The target was the ASCH domain-containing protein from Morganella morganii.

Target sequence: MKDRIKFSDEMLDAVIDGRKTQTRRLIEPQPSAGTEVSVVNKTFPYKLTDGTIPFADKDGCEKGMLKVISVHIHSIHDISTADAIAEGFDKKSPRHSFMQEWINIYGAHNWIENPWVWVIEFKQIQEG

Starting nanobody, numbered sequentially along the chain: EVQLVESGGGLVQAGGSLRLSCVASGITLAGSILAWYRQPPGNERDWVATIQPGYTDYADSVKGRFTVSRDNAKNTLYLQMNSLEPEDTATYYCWDSTEKIWGQGTLVTVSS

Predicted starting complex, target first:
């Protein structure tokens, strides 16, 4: 179980600024055709405590806490414009920018295969 | 040597059509993610369209007017541009995900 969600420097800034409220993470291993959603959901890799999890930079240095609002499963090509904006990409070409970042992380071959992903919807927990 | 060579640009009147080609050598385009970008004079390079097997996507400004396609036998990417507007004036570039390379560009000028 992973005890924190790591972000790249740019995406970390987007989380802190409130621009990023979703993150997509590759499901590993990819589910076989016909696998029940309830079975796939048991493979969710993040440890939530009362629906919360720390977030961190790429080196694992904690920067704050997230309240996880929802987790669901998508194929990667189903990303909408609104989803791409929620991922922290600008409005001009947000789906394309998301694709480019995905390719940087997982490679073009991964994007081509249209894999299943966790869609984690969250908001940053602010202390007053 | 890996190259992408764009062609088909030129002067066209508003409302007209052009078909751009991007021929690859030294790499095979089949199965790759391919894209068209454009750079208007004095501006940054903007994304236009993307194609891969089973997936196409377009910038909102060109959707419905432009069609991206490929011919794997000719190792060529195409951009069919219809209902051209002066705002479409730009140098058009193709891009390939395998080598992450650009072509030299082809100029499209749309007159009013």
């Amino acid at each position: 179980m992973k005890d924190r969600i790591k972000f790249s420097d740019e995406m970390l800034d987007a989380v802190i600024d409130g621009r990023k409220t979703q993150t997509r993470r590759l499901i590993e291993p990819q589910p076989s055709a016909g696998t029940e959603v309830s079975v796939v959901n048991k493979t969710f890799p993040y440890k939530l405590t009362d629906g919360t999890i720390p977030f961190a930079d790429k080196d694992g240095c904690e920067k704050g806490m997230l309240k996880v609002i929802s987790v669901h499963i998508h194929s990667i090509h189903d990303i909408s414009t609104a989803d791409a904006i929620a991922e922290g990409f600008d409005k001009k070409s947000p789906r394309h920018s998301f694709m480019q970042e995905w390719i940087n992380i997982y490679g073009a071959h991964n994007w081509i295969e249209n894999p299943w992903v966790w869609v984690i919807e969250f908001k940053q927990i602010q202390e007053g | 040597e890996v190259q992408l060579v764009e062609s088909g640009g030129g002067l066209v009147q508003a409302g007209g059509s052009l078909r751009l080609s991007c021929v690859a050598s030294g790499i095979t385009l089949a199965g790759s993610i391919l894209a068209w970008y454009r750079q208007p004079p004095g501006n940054e390079r903007d994304w236009v369209a993307t194609i891969q097997p089973g997936y196409t996507d377009y910038a909102d400004s060109v959707k419905g007017r432009f069609t991206v396609s490929r011919d794997n036998a000719k190792n060529t990417l195409y951009l069919q541009m219809n209902s051209l507007e002066p705002e479409d004036t730009a140098t058009y570039y193709c891009w390939d995900s395998t080598e992450k390379i650009w072509g030299q560009g082809t100029l499209v000028t749309v007159s009013s």

All structures and outcomes here were predicted by a model, and experiments might show otherwise.

## Mutant 1: position 57

The first mutant had isoleucine in place of Asp57, a residue in the binder's CDR2 that formed a salt bridge with target Arg95. The modelled interface deteriorated sharply, and the nanobody could not be placed reliably. A hydrocarbon side chain cannot pair with arginine's charge, so an anchor had probably been lost.

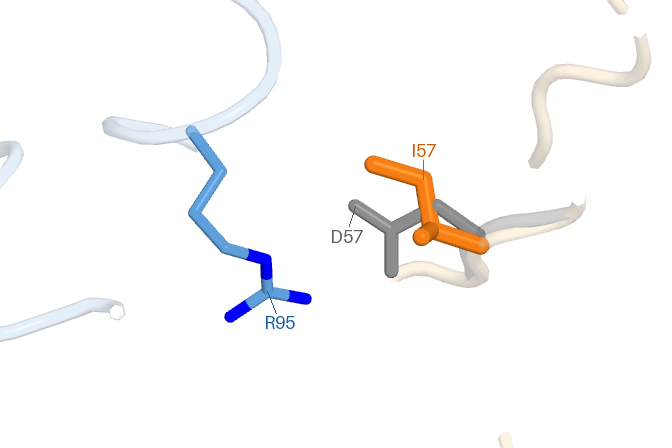
Isoleucine (orange) in place of Asp57 (gray), laid onto the parent's pose, with target Arg95 in blue. Dashes in these pictures mark polar contacts in a single prediction; the text counts only contacts that most of the models share.

## Mutant 2: positions 55 and 57

Aspartate in place of Tyr55, which lay against target His77, came with serine in place of Asp57, the partner of target Arg95. The pair was computed to be strongly unfavorable. No trustworthy complex emerged; an aromatic contact and the salt bridge had been removed together, and either could have mattered.

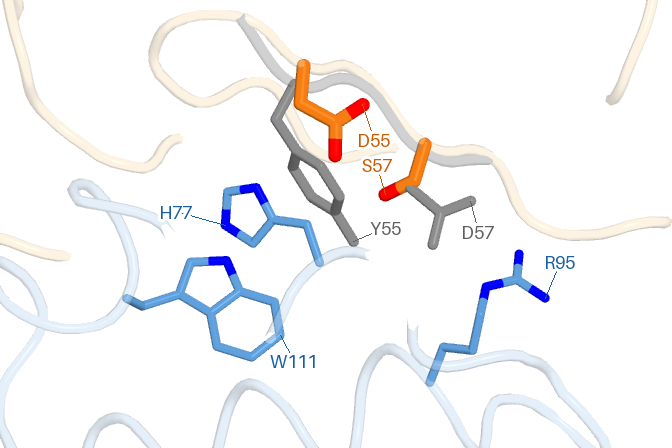
Aspartate in place of Tyr55 and serine in place of Asp57, overlaid on the parent's pose beside target His77, Arg95 and Trp111.

## Mutant 3: positions 52 and 57

This mutant carried isoleucine in place of Gln52 and tryptophan in place of the salt-bridging Asp57. The glutamine had hydrogen-bonded to target Trp111 and the backbone of Ile112, against which it also packed. By the model, the mutant was far less likely to bind, and its position was uncertain. Losing Asp57 may have been enough, though the substitutions were not separated.

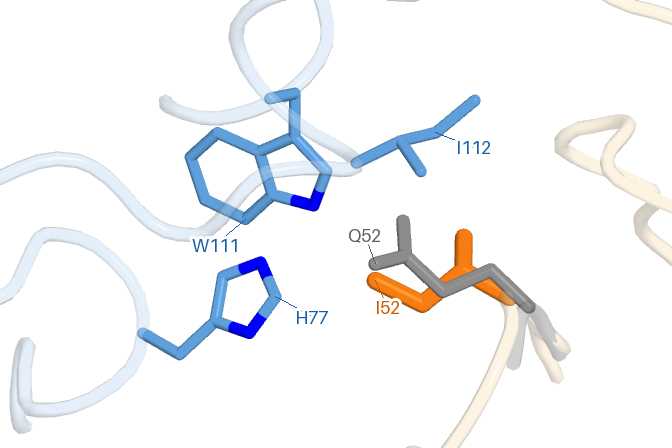
Isoleucine in place of Gln52, laid onto the parent's pose near target His77, Trp111 and Ile112.

## Mutant 4: position 33

Leucine went in place of Ile33, which reached from CDR1 to a hydrophobic patch of target Met99, Ile103, Ala108, Trp111 and Ile112. The mutant roughly matched the parent in silico and was not kept. Leucine retained Met99, Trp111 and Ile112, apparently an adequate fit, while binder Thr50 lost its hydrogen bond to target His96.

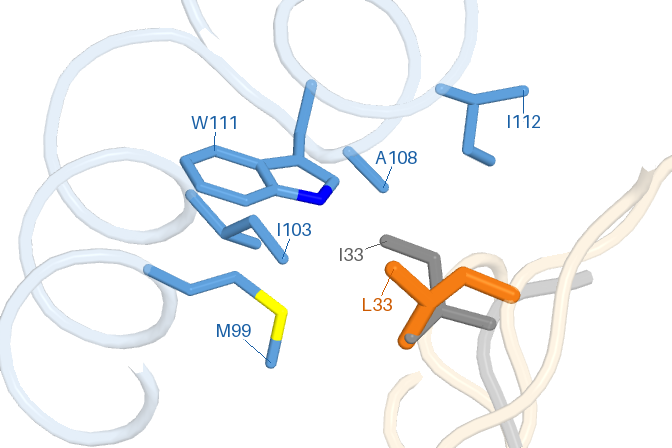
Leucine in place of Ile33, with target Met99, Ile103, Ala108, Trp111 and Ile112.

## Mutant 5: position 52

Threonine in place of Gln52 shortened the side chain that hydrogen-bonded to target Trp111 and the Ile112 backbone. The modelled interface improved, and this mutant became the parent. Threonine only grazed Trp111, but the backbone of binder Tyr58 gained a hydrogen bond to target Arg95. The loop may have settled differently; the local contacts did not explain the gain.

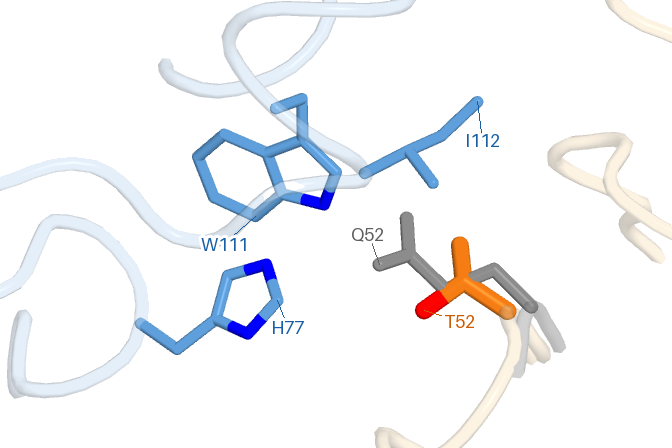
Threonine in place of Gln52, near target His77, Trp111 and Ile112.

## Mutant 6: position 97

In CDR3, tyrosine went in place of Ser97, which had just brushed target Ala108. This mutant outperformed the parent in silico and was carried forward. Tyrosine lay against target Met99, Gln100 and Ile103 and hydrogen-bonded to Gln100, probably covering helix surface that serine could not reach. Among other shifts, binder Tyr55 gained a hydrogen bond to target Arg95, while binder Tyr58 lost its own and binder Asp46 lost a salt bridge to target Lys92.

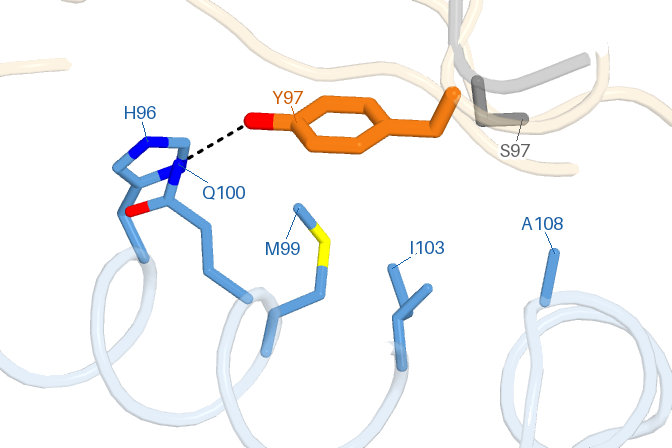
Tyrosine in place of Ser97, with target His96, Met99, Gln100, Ile103 and Ala108.

## Mutant 7: positions 55 and 97

Arginine in place of Tyr55 accompanied histidine in place of Tyr97. The first tyrosine had contacted target His77, Arg95 and Trp111, the second Met99, Gln100 and Ile103. The combination was computed to be highly unfavorable, with no dependable pose. Arginine may have been repelled by Arg95, and histidine offers less nonpolar surface, but neither was tested alone.

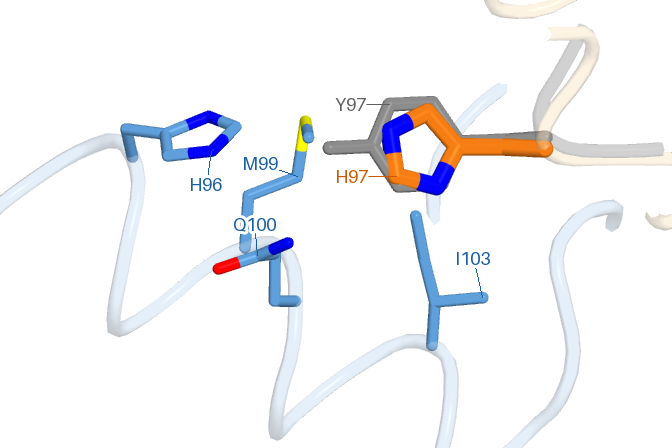
Histidine in place of Tyr97, with target His96, Met99, Gln100 and Ile103.

## Mutant 8: position 55

Tryptophan in place of Tyr55 enlarged the ring that touched target His77, Arg95 and Trp111. The modelled interface held about level, and the parent stayed. Tryptophan also reached target Met99 but lacked tyrosine's hydrogen bond to Arg95, so gains and losses may have cancelled.

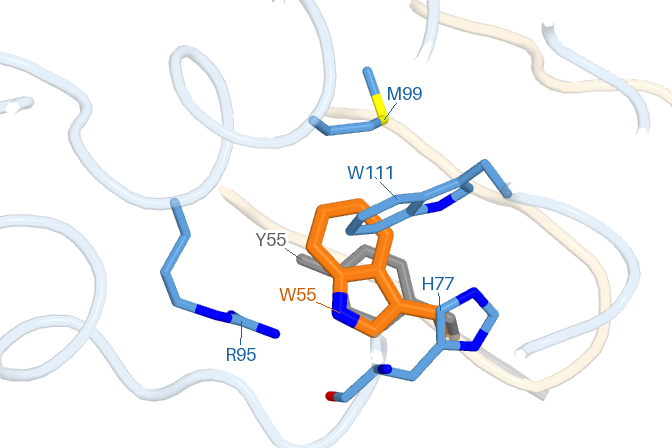
Tryptophan in place of Tyr55, among target His77, Arg95, Met99 and Trp111.

## Mutant 9: position 33

Threonine in place of Ile33 put a smaller, more polar residue on the target's hydrophobic patch. By the model, binding was about as likely as before, and the substitution was not retained. Threonine packed only against target Trp111, and binder Tyr97 lost its hydrogen bond to target Gln100. The contacts did not explain this tolerance.

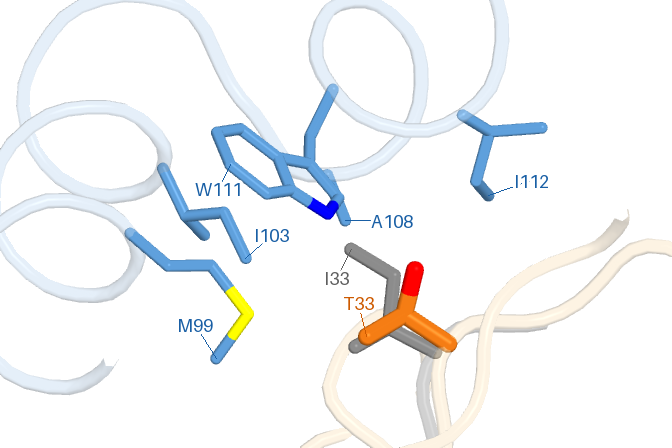
Threonine in place of Ile33, beside target Met99, Ile103, Ala108, Trp111 and Ile112.

## Mutant 10: position 50

Proline went in place of Thr50, a CDR2 residue resting against target Met99. The mutant underperformed badly in silico and had no reliable placement. Proline lacks an amide hydrogen and restricts the backbone, so it may have distorted the strand supporting the loop.

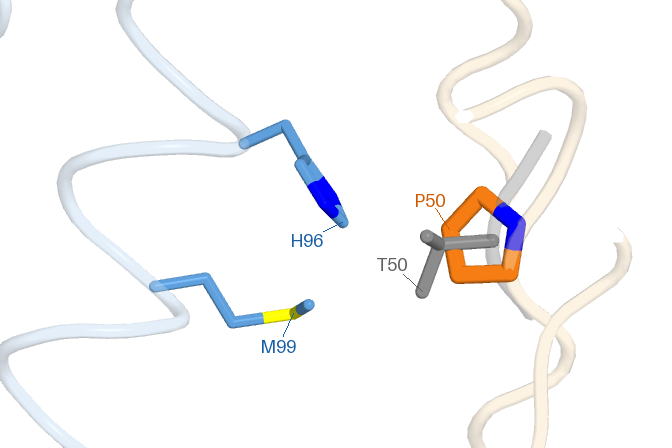
Proline in place of Thr50, with target His96 and Met99.

## Mutant 11: position 53

Next came valine in place of Pro53, which had skimmed target His77. It was computed to be about neutral and was not kept. Valine found no consistent partner, suggesting a peripheral position. Binder Thr52 and Tyr55 lost some contacts, and binder Lys63 approached the like-charged target Arg95, perhaps offset by a new hydrogen bond from binder Tyr97 to target His96.

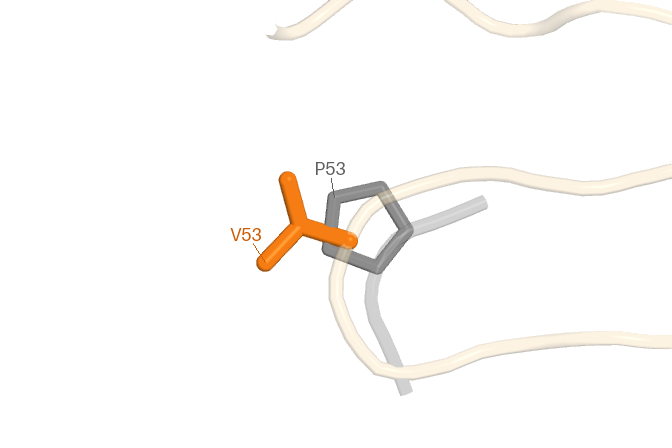
Valine in place of Pro53, with no target residue near enough to draw.

## Mutant 12: position 33

Serine went in place of Ile33, the binder's contact with target Met99, Ile103, Ala108, Trp111 and Ile112. The modelled interface deteriorated. Serine made only glancing contact with Ala108 and Ile112. Since leucine and threonine had been tolerated, the position seemed to need some nonpolar bulk, with threonine's methyl group perhaps just sufficient.

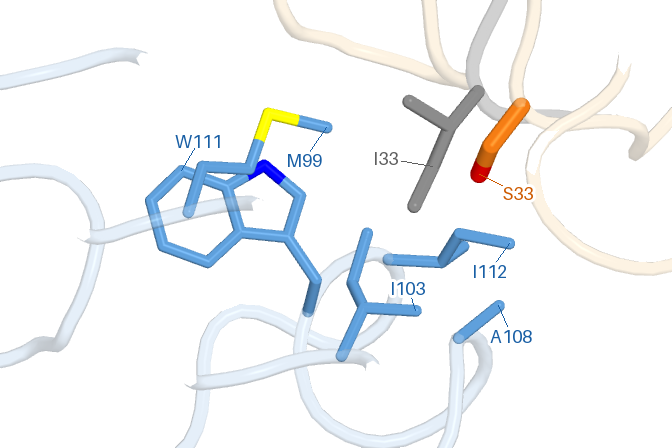
Serine in place of Ile33, with target Met99, Ile103, Ala108, Trp111 and Ile112.

## Mutant 13: positions 33 and 98

Leucine in place of Ile33, on the hydrophobic patch, was paired with valine in place of Thr98, which lightly touched target Ala108 and Ile112. The pair was computed to be favorable and joined Thr52 and Tyr97 in the parent. Leucine packed against target Met99, Ile103, Trp111 and Ile112, while valine kept threonine's faint contacts. A more hydrophobic surface may have suited the patch, though the contacts showed no clear gain. Leucine alone had been neutral in an earlier parent, but valine was never isolated, so the credit stayed with the pair.

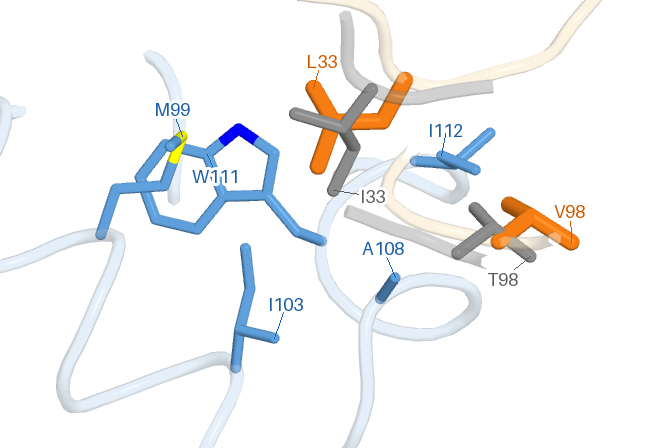
Leucine in place of Ile33 and valine in place of Thr98, with target Met99, Ile103, Ala108, Trp111 and Ile112.

## Mutant 14: positions 52 and 97

Arginine went in place of Thr52, which grazed target His77 and Ile112, and lysine in place of Tyr97, which covered target Met99 and Ile103. Binding became much less likely, by the model, and no convincing pose remained. Two long, positively charged side chains probably suited this largely nonpolar surface poorly, though their separate effects were unknown.

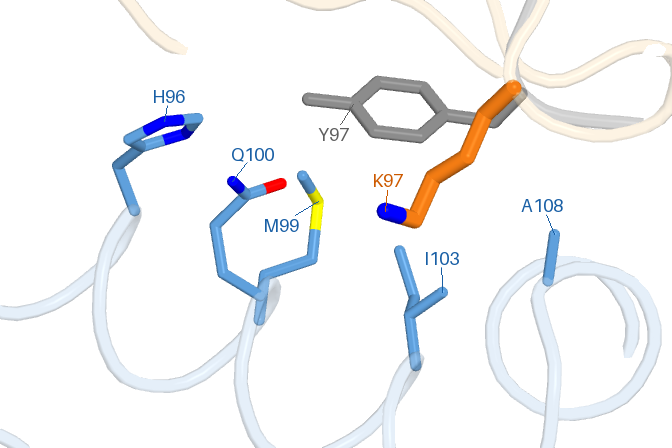
Lysine in place of Tyr97, laid onto the parent's pose near target His96, Met99, Gln100, Ile103 and Ala108.

## Mutant 15: position 50

Valine in place of Thr50 exchanged a hydroxyl for a methyl beside target Met99. The mutant performed much like the parent in silico and was set aside. Valine kept the Met99 contact, and binder Tyr97 gained a hydrogen bond to target His96. Shape apparently mattered more here than the hydroxyl.

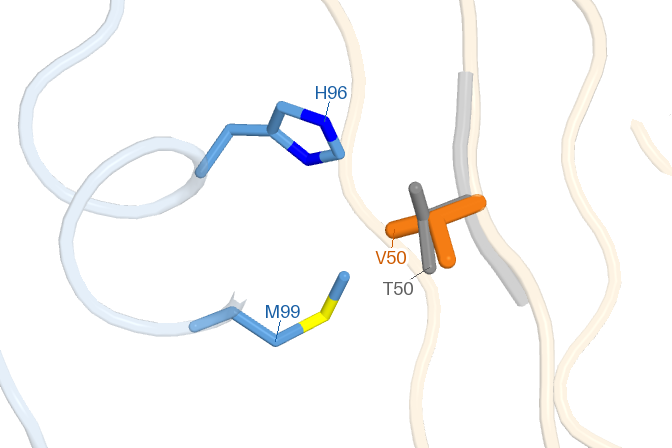
Valine in place of Thr50, next to target His96 and Met99.

## Mutant 16: position 31

Lysine went in place of Gly31, a CDR1 residue in marginal contact with target Ile112. The modelled interface was essentially unchanged, and glycine stayed. Lysine touched Ile112 just as lightly, its charge probably remaining in solvent.

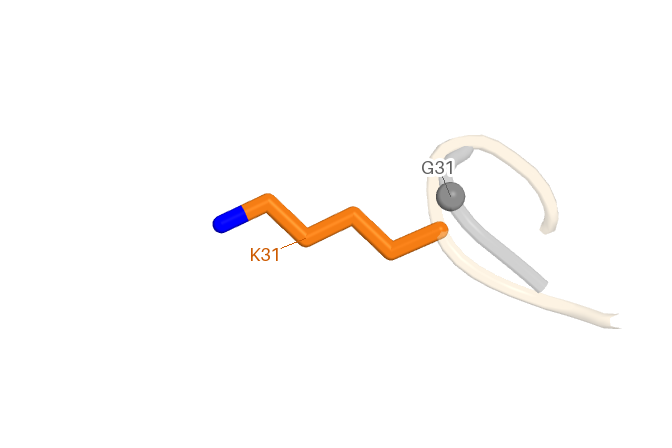
Lysine in place of Gly31, with no target residue close enough to show.

## Mutant 17: position 57

Serine in place of Asp57, still the partner of target Arg95, was now tested alone. The mutant underperformed the parent by a wide margin in silico. Serine made no lasting target contact, and the nanobody adopted a different pose. As neither isoleucine nor a small polar residue had served, the negative charge was probably what mattered.

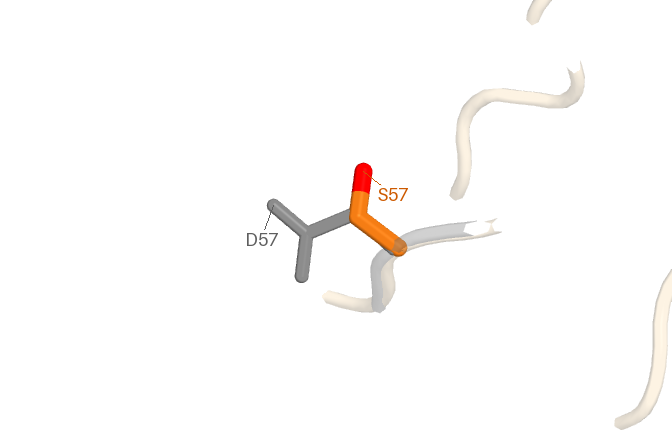
Serine in place of Asp57, with the parent laid onto the new pose and no target residue near enough to draw.

## What the predictions favored

Mutant 13 was the best design overall, carrying Leu33, Thr52, Tyr97 and Val98. Its interface was confidently predicted, and it far outperformed the starting nanobody in silico.

Final sequence: EVQLVESGGGLVQAGGSLRLSCVASGITLAGSLLAWYRQPPGNERDWVATITPGYTDYADSVKGRFTVSRDNAKNTLYLQMNSLEPEDTATYYCWDYVEKIWGQGTLVTVSS

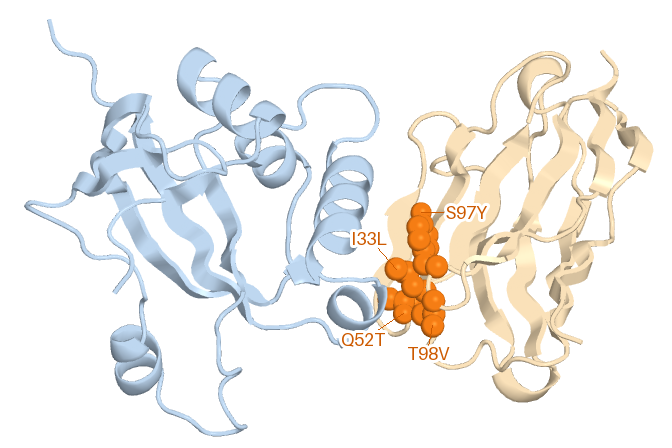
The final complex, with the target pale blue, the binder pale orange and side chains that differ from the start as orange spheres.

The predictions favored a charged anchor beside broad nonpolar packing on the target's helices. Binder Asp57 supplied the anchor at target Arg95, and every mutant lacking it fared far worse. The target's patch around Met99, Ile103, Trp111 and Ile112 was best served by tyrosine at binder position 97 and leucine at 33 together with valine at 98. Position 55 accepted tyrosine or tryptophan against target His77 and Trp111, position 50 took threonine or valine against Met99, and position 52 preferred threonine to glutamine. Binder Trp47, never varied, lay against target Ser93 and His96.

The model disfavored serine at 33, proline at 50, and the paired substitutions that brought positive charge to 52, 55 or 97. The substitutions tried at the rim, at 31 and 53, made little predicted difference.